User: My target is a thioredoxin from Bacteroidota, and my starting design is a 92-residue minibinder.

Target: MKNLEETMKSSRPILIDFYASWCGPCKRMHPVIDEVEKHVGNKAKVIKIDIDTNKALATEWGIRSVPTIVIVKYGEIKFRQSGVQAASDLIKELEKWM

Starting binder: GIREIKDELLEVLIKEYEEEEDGEEGEGFGLFIANAKKENLTVEEAKKEFENFLKDFTPEELIKIARHILEKAKLKEEAKEAIEKLIERAEQ

Predicted structure:
């Protein structure tokens, strides 16, 4: 994400998938994240951030593992969890802020 | 077996974490070590983070991540040798 700060100005909650190309579990999470995005539509924003091409951002956010899912609203982290997760669980979390 | 590979890789990573000074930036997995150091995680906290990271990897993915760590992380020679032997055994 080139300018996450502008994206965070949105009134919609934002789900961020921090990933790396060398991370096998991250590859399994991509279709999960796509399902979440399809389900929530325009009520939330879903973005994927490659930590290798966004090292400064990954450091700023203290990324110590991938995949790591973060939900942001009001400029604040509302949910953060690492590891493989189910689409239904992520949708439920995201809907809390929609 | 797969549990042995995971446990051995974890031991290498914990030892590297214990021996790593507060560094600048890391690459790949080294970024995780650097960020954990920046946040002053204890060895026990870092161990849990690394365990959780490796938990979801399949056997094939563990071999690939071991190679990635060997290639991209700045490892001490002992750690490099340990990972190389781990990969060699896993691929037999």
């Amino acid at each position: 994400m080139k300018n996450l700060e502008e994206t965070m100005k949105s009134s919609r909650p934002i789900l961020i998938d921090f990933y790396a190309s060398w991370c096998g579990p991250c590859k399994r999470m991509h279709p999960v994240i796509d399902e979440v995005e399809k389900h929530v539509g325009n009520k939330a924003k879903v973005i994927k951030i490659d930590i290798d091409t966004n090292k400064a951002l990954a450091t700023e956010w203290g990324i110590r593992s991938v995949p790591t899912i973060v939900i942001v609203k009001y400029g604040e982290i509302k949910f953060r969890q690492s590891g493989v997760q189910a689409a239904s669980d992520l949708i439920k979390e995201l809907e809390k802020w929609m | 077996g797969i549990r042995e590979i995971k446990d051995e890789l974890l031991e290498v990573l914990i030892k590297e974490y214990e021996e790593e000074e507060d560094g600048e930036e890391g690459e790949g997995f080294g970024l995780f070590i650097a960020n954990a150091k920046k946040e002053n995680l204890t060895v026990e906290e870092a161990k849990k983070e690394f365990e959780n990271f490796l938990k979801d990897f399949t056997p094939e993915e563990l071999i690939k991540i071991a190679r990635h760590i060997l290639e991209k992380a700045k490892l001490k020679e002992e750690a490099k040798e340990a990972i190389e032997k781990l990969i060699e055994r896993a691929e037999q």

Where does the binder sit?

Expert: It covers the target's active-site region, from Trp22 to Arg28, along with Ile51, Thr59, the loop from Ile63 to Val66, and Val84. All structures here are modelled, and every verdict on binding is computed from them rather than measured.

User: Evaluate the effect of the binder edit Leu31Ile on affinity.

Expert: No discernible effect is predicted, so the starting design remains the running best. Leu31, in the binder's second helix, rests against target Ile51. Isoleucine keeps that contact and reaches target Lys55, while binder Lys38 leaves target Thr59. These small changes may cancel.

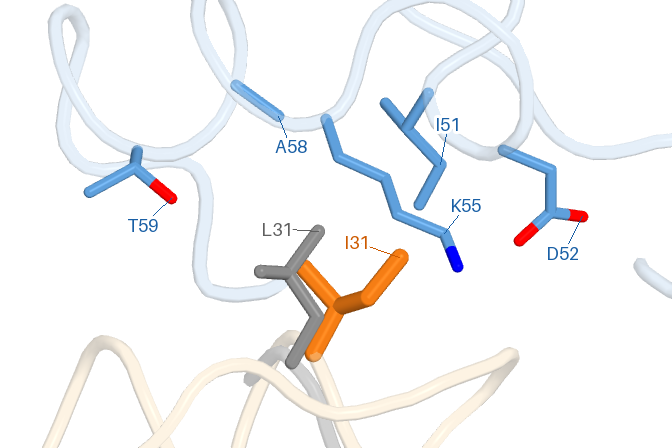
Leu31Ile near target Ile51 and Lys55, with the old side chain gray, the new one orange and target residues blue. Throughout, dashed lines are the polar contacts of just the one model drawn; a bond that most other predictions lack is treated as absent in the text.

User: How would Glu20Met/Phe32Leu/Phe57Tyr change engagement with the target?

Expert: It strengthens predicted engagement, and this mutant becomes the running best. Leu32, in the second helix, keeps phenylalanine's contacts with target Trp22, Ile51, Ile63, Arg64 and Ser65, but gives up Val66. In a binder loop, Tyr57 lies against target Pro25 as phenylalanine did. Loop position 20 has no lasting contact before or after. Because the edits arrive together, none can take the credit alone.

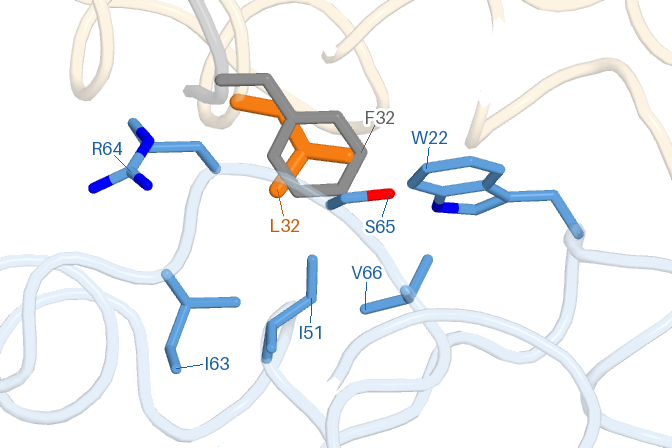
Phe32Leu among target Trp22, Ile51 and the Ile63 to Val66 loop.

User: Verdict on Phe53Asp?

Expert: Detrimental, by prediction. Phe53, in the binder's third helix, leans on target Trp22. Aspartate leaves that ring and hydrogen-bonds to target Ser65 instead. The new bond probably cannot repay the loss of aromatic contact and the cost of partly burying a charge.

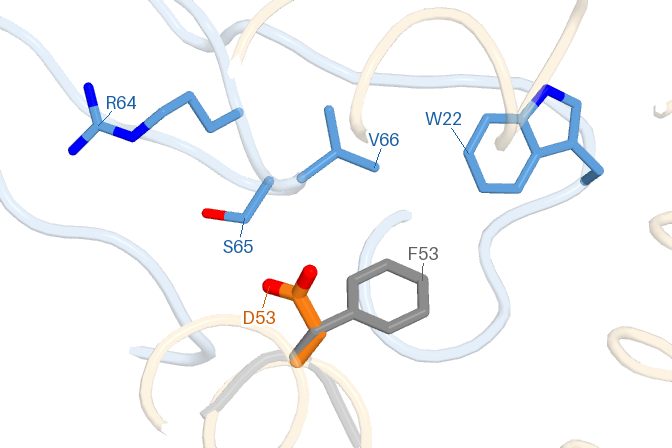
Phe53Asp beside target Trp22 and Ser65.

User: Is binding enhanced by Tyr57Lys?

Expert: No, predicted binding is greatly diminished. Tyr57 covers target Pro25, but with lysine the model finds no reliable placement for the binder, so the new contacts are unknown. Aromatic rings fit well against proline, and a flexible, charged chain is plausibly a poor substitute.

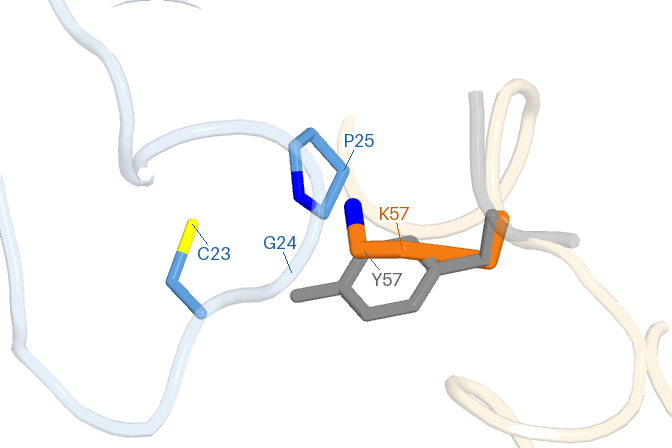
Tyr57Lys, laid onto the earlier design's pose, near target Gly24 and Pro25.

User: Does Gly28Leu make the binder stick better?

Expert: No, it makes predicted binding far worse. Binder Gly28 lies in a loop that just grazes target Trp22 and Asp52, and the leucine mutant has no trustworthy docked arrangement. There may be no room for a side chain, or the loop may need a backbone shape that favors glycine.

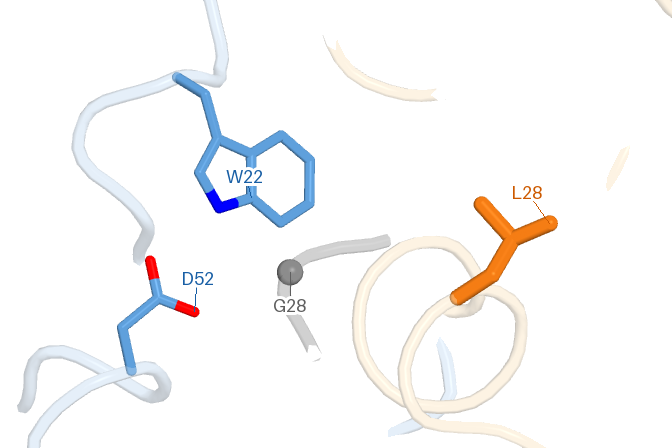
Gly28Leu, laid onto the earlier design's pose, near target Trp22 and Asp52.

User: Is Glu27Arg predicted to bind more strongly?

Expert: No, it appears to bind more weakly. Binder Glu27, in the same loop, brushes target Lys55, whereas arginine holds no consistent contact. Reversing the charge likely removes a mild attraction to that lysine.

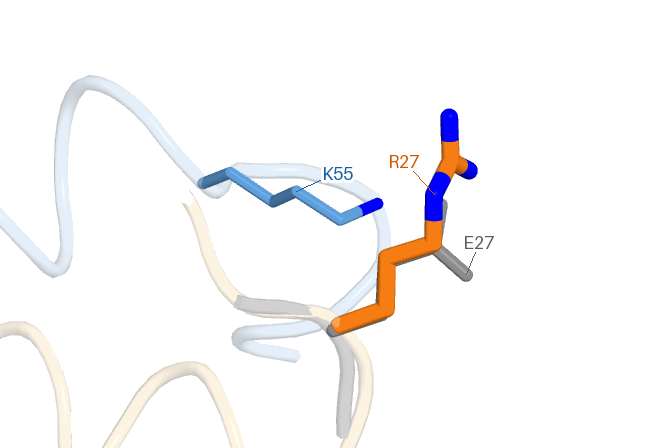
Glu27Arg near target Lys55.

User: Evaluate the effect of Leu31Val.

Expert: Predicted affinity decreases. In the running best, Leu31 touches both Ile51 and Lys55 of the target. Valine keeps only Lys55, which suggests it is too short to reach the hydrophobic surface of Ile51.

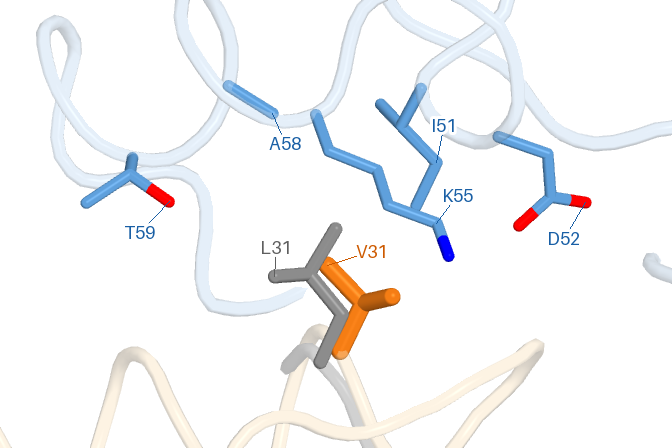
Leu31Val near target Ile51 and Lys55.

User: How would Glu49Tyr change engagement?

Expert: It strengthens modelled engagement, so this mutant is the new running best. Glu49, in the third helix, forms a salt bridge with target Arg64. Tyrosine stays against that arginine and hydrogen-bonds to its backbone. Binder Gly28 also gains a backbone hydrogen bond to target Asp52, and Phe53 reaches target Ser65.

There are costs: binder Glu39 loses its own salt bridge to Arg64, Leu41 leaves that arginine, and Phe29 leaves target Trp22. A ring with a backbone hydrogen bond may still be worth more than exposed ion pairs, which water weakens.

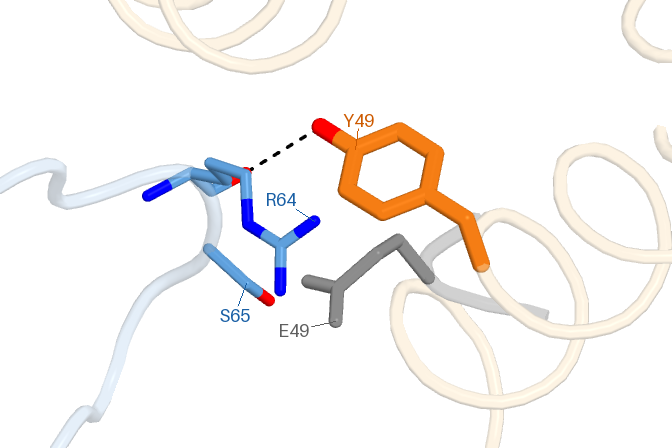
Glu49Tyr beside target Arg64 and Ser65.

User: Verdict on Leu31Ile/Lys38Arg/His68Asn?

Expert: Strongly detrimental in the prediction. Ile31 trades target Ile51 for Asp52 while keeping Lys55. Arg38, in the second helix, settles against target Thr59, which lysine only skims. Asn68, in the fourth helix, touches target Trp22 as histidine does. This mutant alone cannot show which edit is responsible.

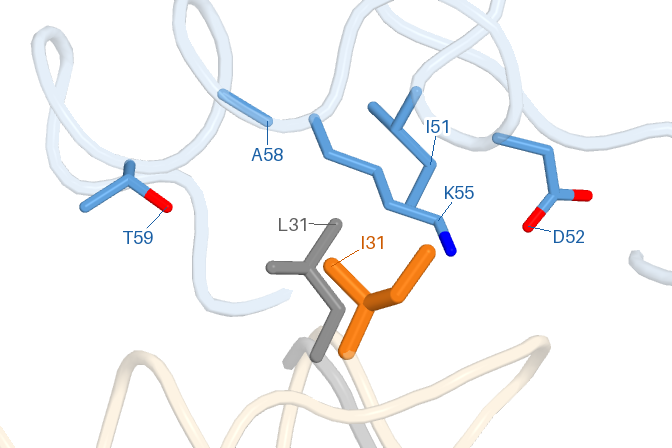
Leu31Ile near target Ile51, Asp52 and Lys55.

User: Is binding enhanced by His68Asn alone?

Expert: No, computed binding falls sharply, so this edit could account for the previous result by itself. Both side chains touch target Trp22, but asparagine's small amide may cover it less well than histidine's ring. Binder Lys64 also comes close to target Lys27, a possible source of repulsion.

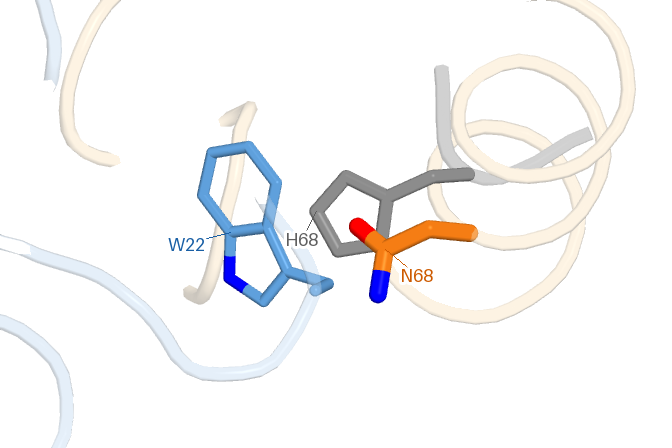
His68Asn beside target Trp22.

User: Does Asp56Glu make the binder stick better?

Expert: No, it makes predicted binding worse. Asp56, in a binder loop, touches target Pro25 and Val84. Its backbone hydrogen-bonds to target Arg28, and it also bonds to the backbone of Val84. Glutamate preserves everything except the Pro25 contact, so the extra length seems to loosen a close fit.

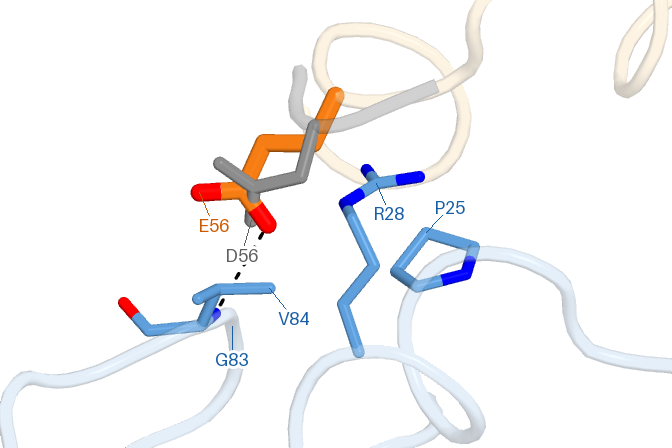
Asp56Glu among target Pro25, Arg28 and Val84.

User: Is Leu32His predicted to bind more strongly?

Expert: No, it appears to bind far more weakly. Histidine keeps target Trp22 and hydrogen-bonds to the backbone of Arg64, but no longer nestles against Ile51, Ile63 or Ser65. Neighboring binder Leu31 loses its contacts, and Gly28 loses its bond to target Asp52. Phenylalanine and leucine both occupy this pocket, so polarity is a likelier problem than size.

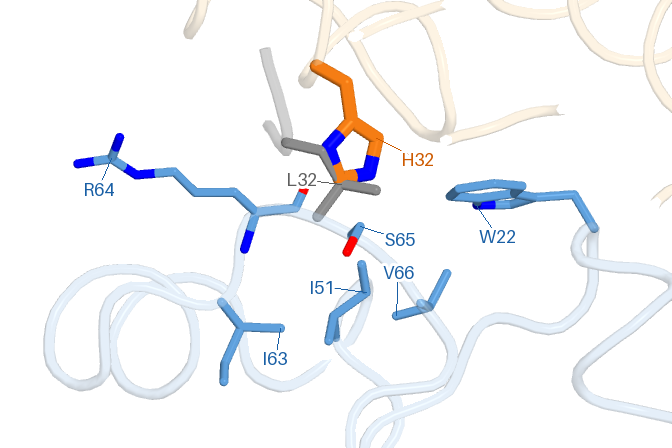
Leu32His among target Trp22, Ile51, Ile63, Arg64 and Ser65.

User: Evaluate the effect of Lys64Glu.

Expert: Predicted affinity decreases. Binder Lys64, in the fourth helix, has no persistent target contact, and glutamate comes only lightly against target Lys27. Opposite charges would ordinarily attract, so the contacts do not explain the decline.

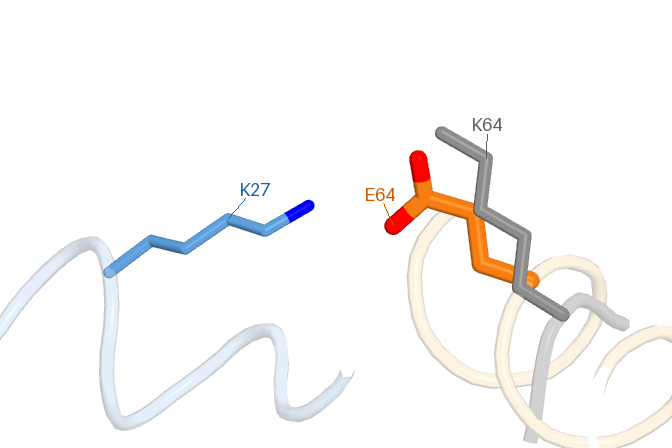
Lys64Glu near target Lys27.

User: How would Asn35Gln/Phe53Ser/His68Phe change engagement?

Expert: It greatly weakens predicted engagement. Asn35, in the second helix, hydrogen-bonds to target Thr59 and the backbone of Ile63. The longer glutamine loses both bonds and lies against Gly62 and Arg64. Ser53 gives up target Trp22 and only skims Arg64 and Ser65, while Phe68 stays on Trp22. The losses at positions 35 and 53 are plausible causes, but no edit is isolated.

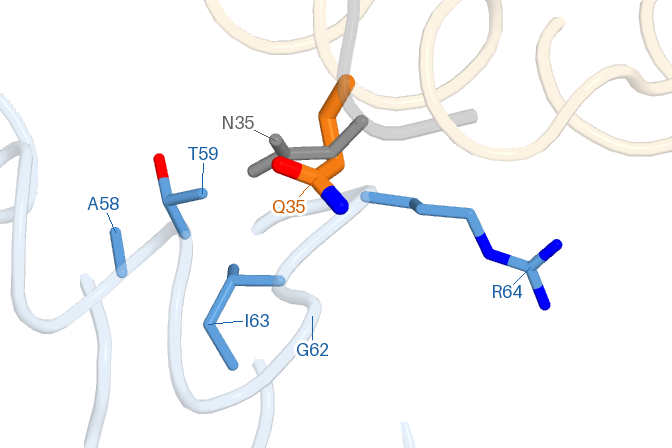
Asn35Gln near target Thr59, Gly62, Ile63 and Arg64.

User: Verdict on Glu27Leu/Leu32Gly/Glu39Asp?

Expert: Strongly detrimental, by prediction, and the binder shifts on the target. Leu27 loses the salt bridge that Glu27 makes with target Lys55 in the running best, and Gly32 makes none of leucine's pocket contacts. Asp39, in the second helix, forms a salt bridge with target Arg64, which glutamate simply touches. Emptying the pocket could explain the shift, though the edits cannot be separated.

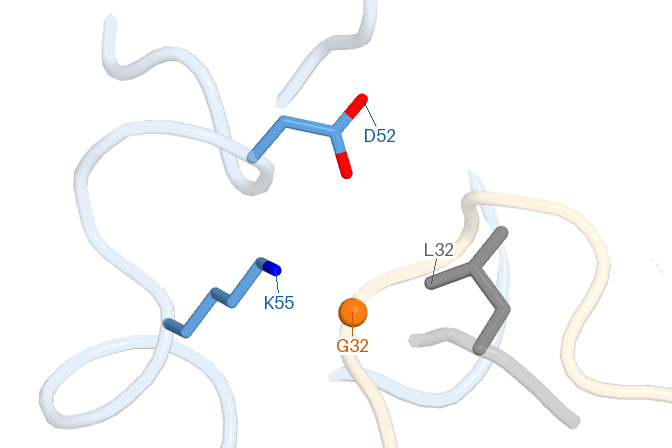
Leu32Gly, with the old binder laid onto the new pose, and target Asp52 and Lys55.

User: Is binding enhanced by Glu61Asp?

Expert: No, modelled binding is diminished. Glu61, in the fourth helix, lies against target Gly24 and forms a salt bridge with Arg28, and aspartate does both too. Elsewhere, binder Leu31 leaves target Ile51 and binder Lys64 nears target Lys27. The shorter side chain may keep its bridge only by pulling the interface slightly askew.

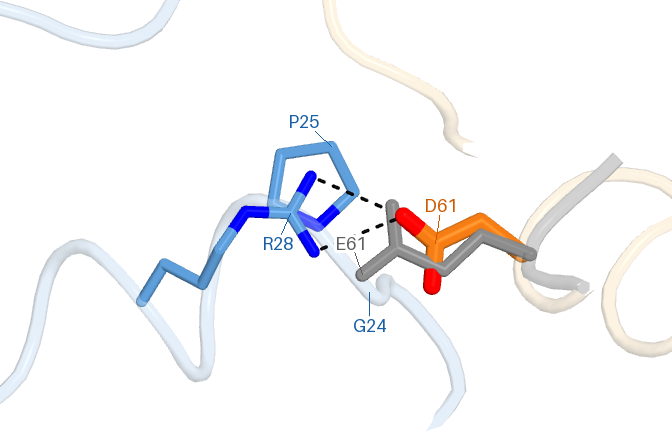
Glu61Asp beside target Gly24 and Arg28.

User: Does Leu31Ile alone make the current running best stick better?

Expert: No, it makes predicted binding far worse. Isoleucine keeps target Ile51 and Lys55 and adds Asp52, but binder Gly28 loses its backbone hydrogen bond to Asp52. The same edit is neutral in the starting design, which lacks that bond, so isoleucine's branch near the backbone may disturb an arrangement that only the later design has. An edit's effect can depend on the rest of the binder.

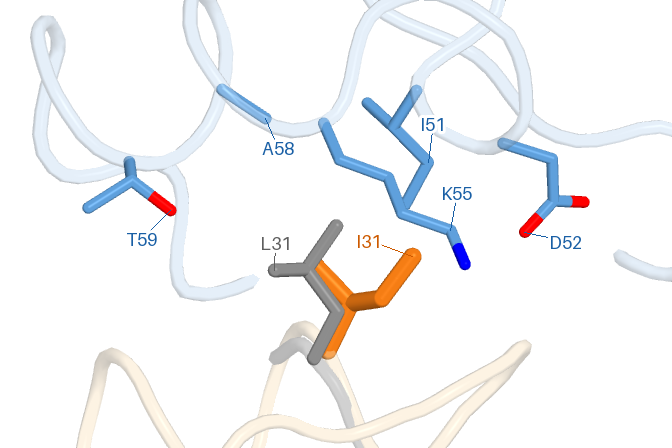
Leu31Ile near target Ile51, Asp52 and Lys55.

User: Which design is best overall?

Expert: The one carrying Glu20Met/Phe32Leu/Glu49Tyr/Phe57Tyr. It is predicted to bind far better than the starting design, and its interface is modelled with confidence.

Final binder: GIREIKDELLEVLIKEYEEMEDGEEGEGFGLLIANAKKENLTVEEAKKYFENFLKDYTPEELIKIARHILEKAKLKEEAKEAIEKLIERAEQ

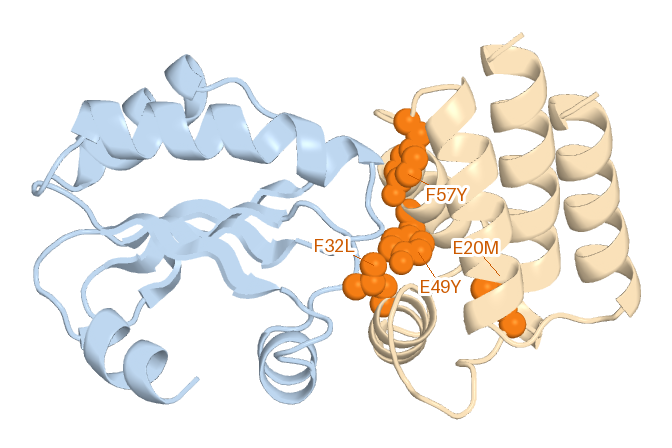
The final complex, with the target pale blue, the binder pale orange and side chains that differ from the start as orange spheres.

User: What does this target want from a binder?

Expert: The predictions favor nonpolar cover around target Trp22, Ile51 and Pro25. On the binder, that means a sizeable hydrophobic residue such as leucine at 32, leucine at 31, and aromatic rings at 53 and 57, with His68 and Ile65 also against Trp22. At 49, they favor a tyrosine that lies along target Arg64 and bonds to its backbone.

Around that core, they favor polar groups with the right reach: binder Asp56 at target Pro25, Arg28 and Val84, Glu61 at Arg28, and Glu27 at Lys55. Binder Asn35 bonds to target Thr59 and Ile63, though its value is not tested alone, and Gly28 lets its loop approach target Asp52.

The predictions argue against bulk at binder position 28, a polar or absent side chain at 32, charge at 53 or 57, positive charge at 27, asparagine at 68 and glutamate at 64. Even conservative swaps at 31, 56 and 61 weaken predicted binding, so shape and length appear to matter as well as chemistry.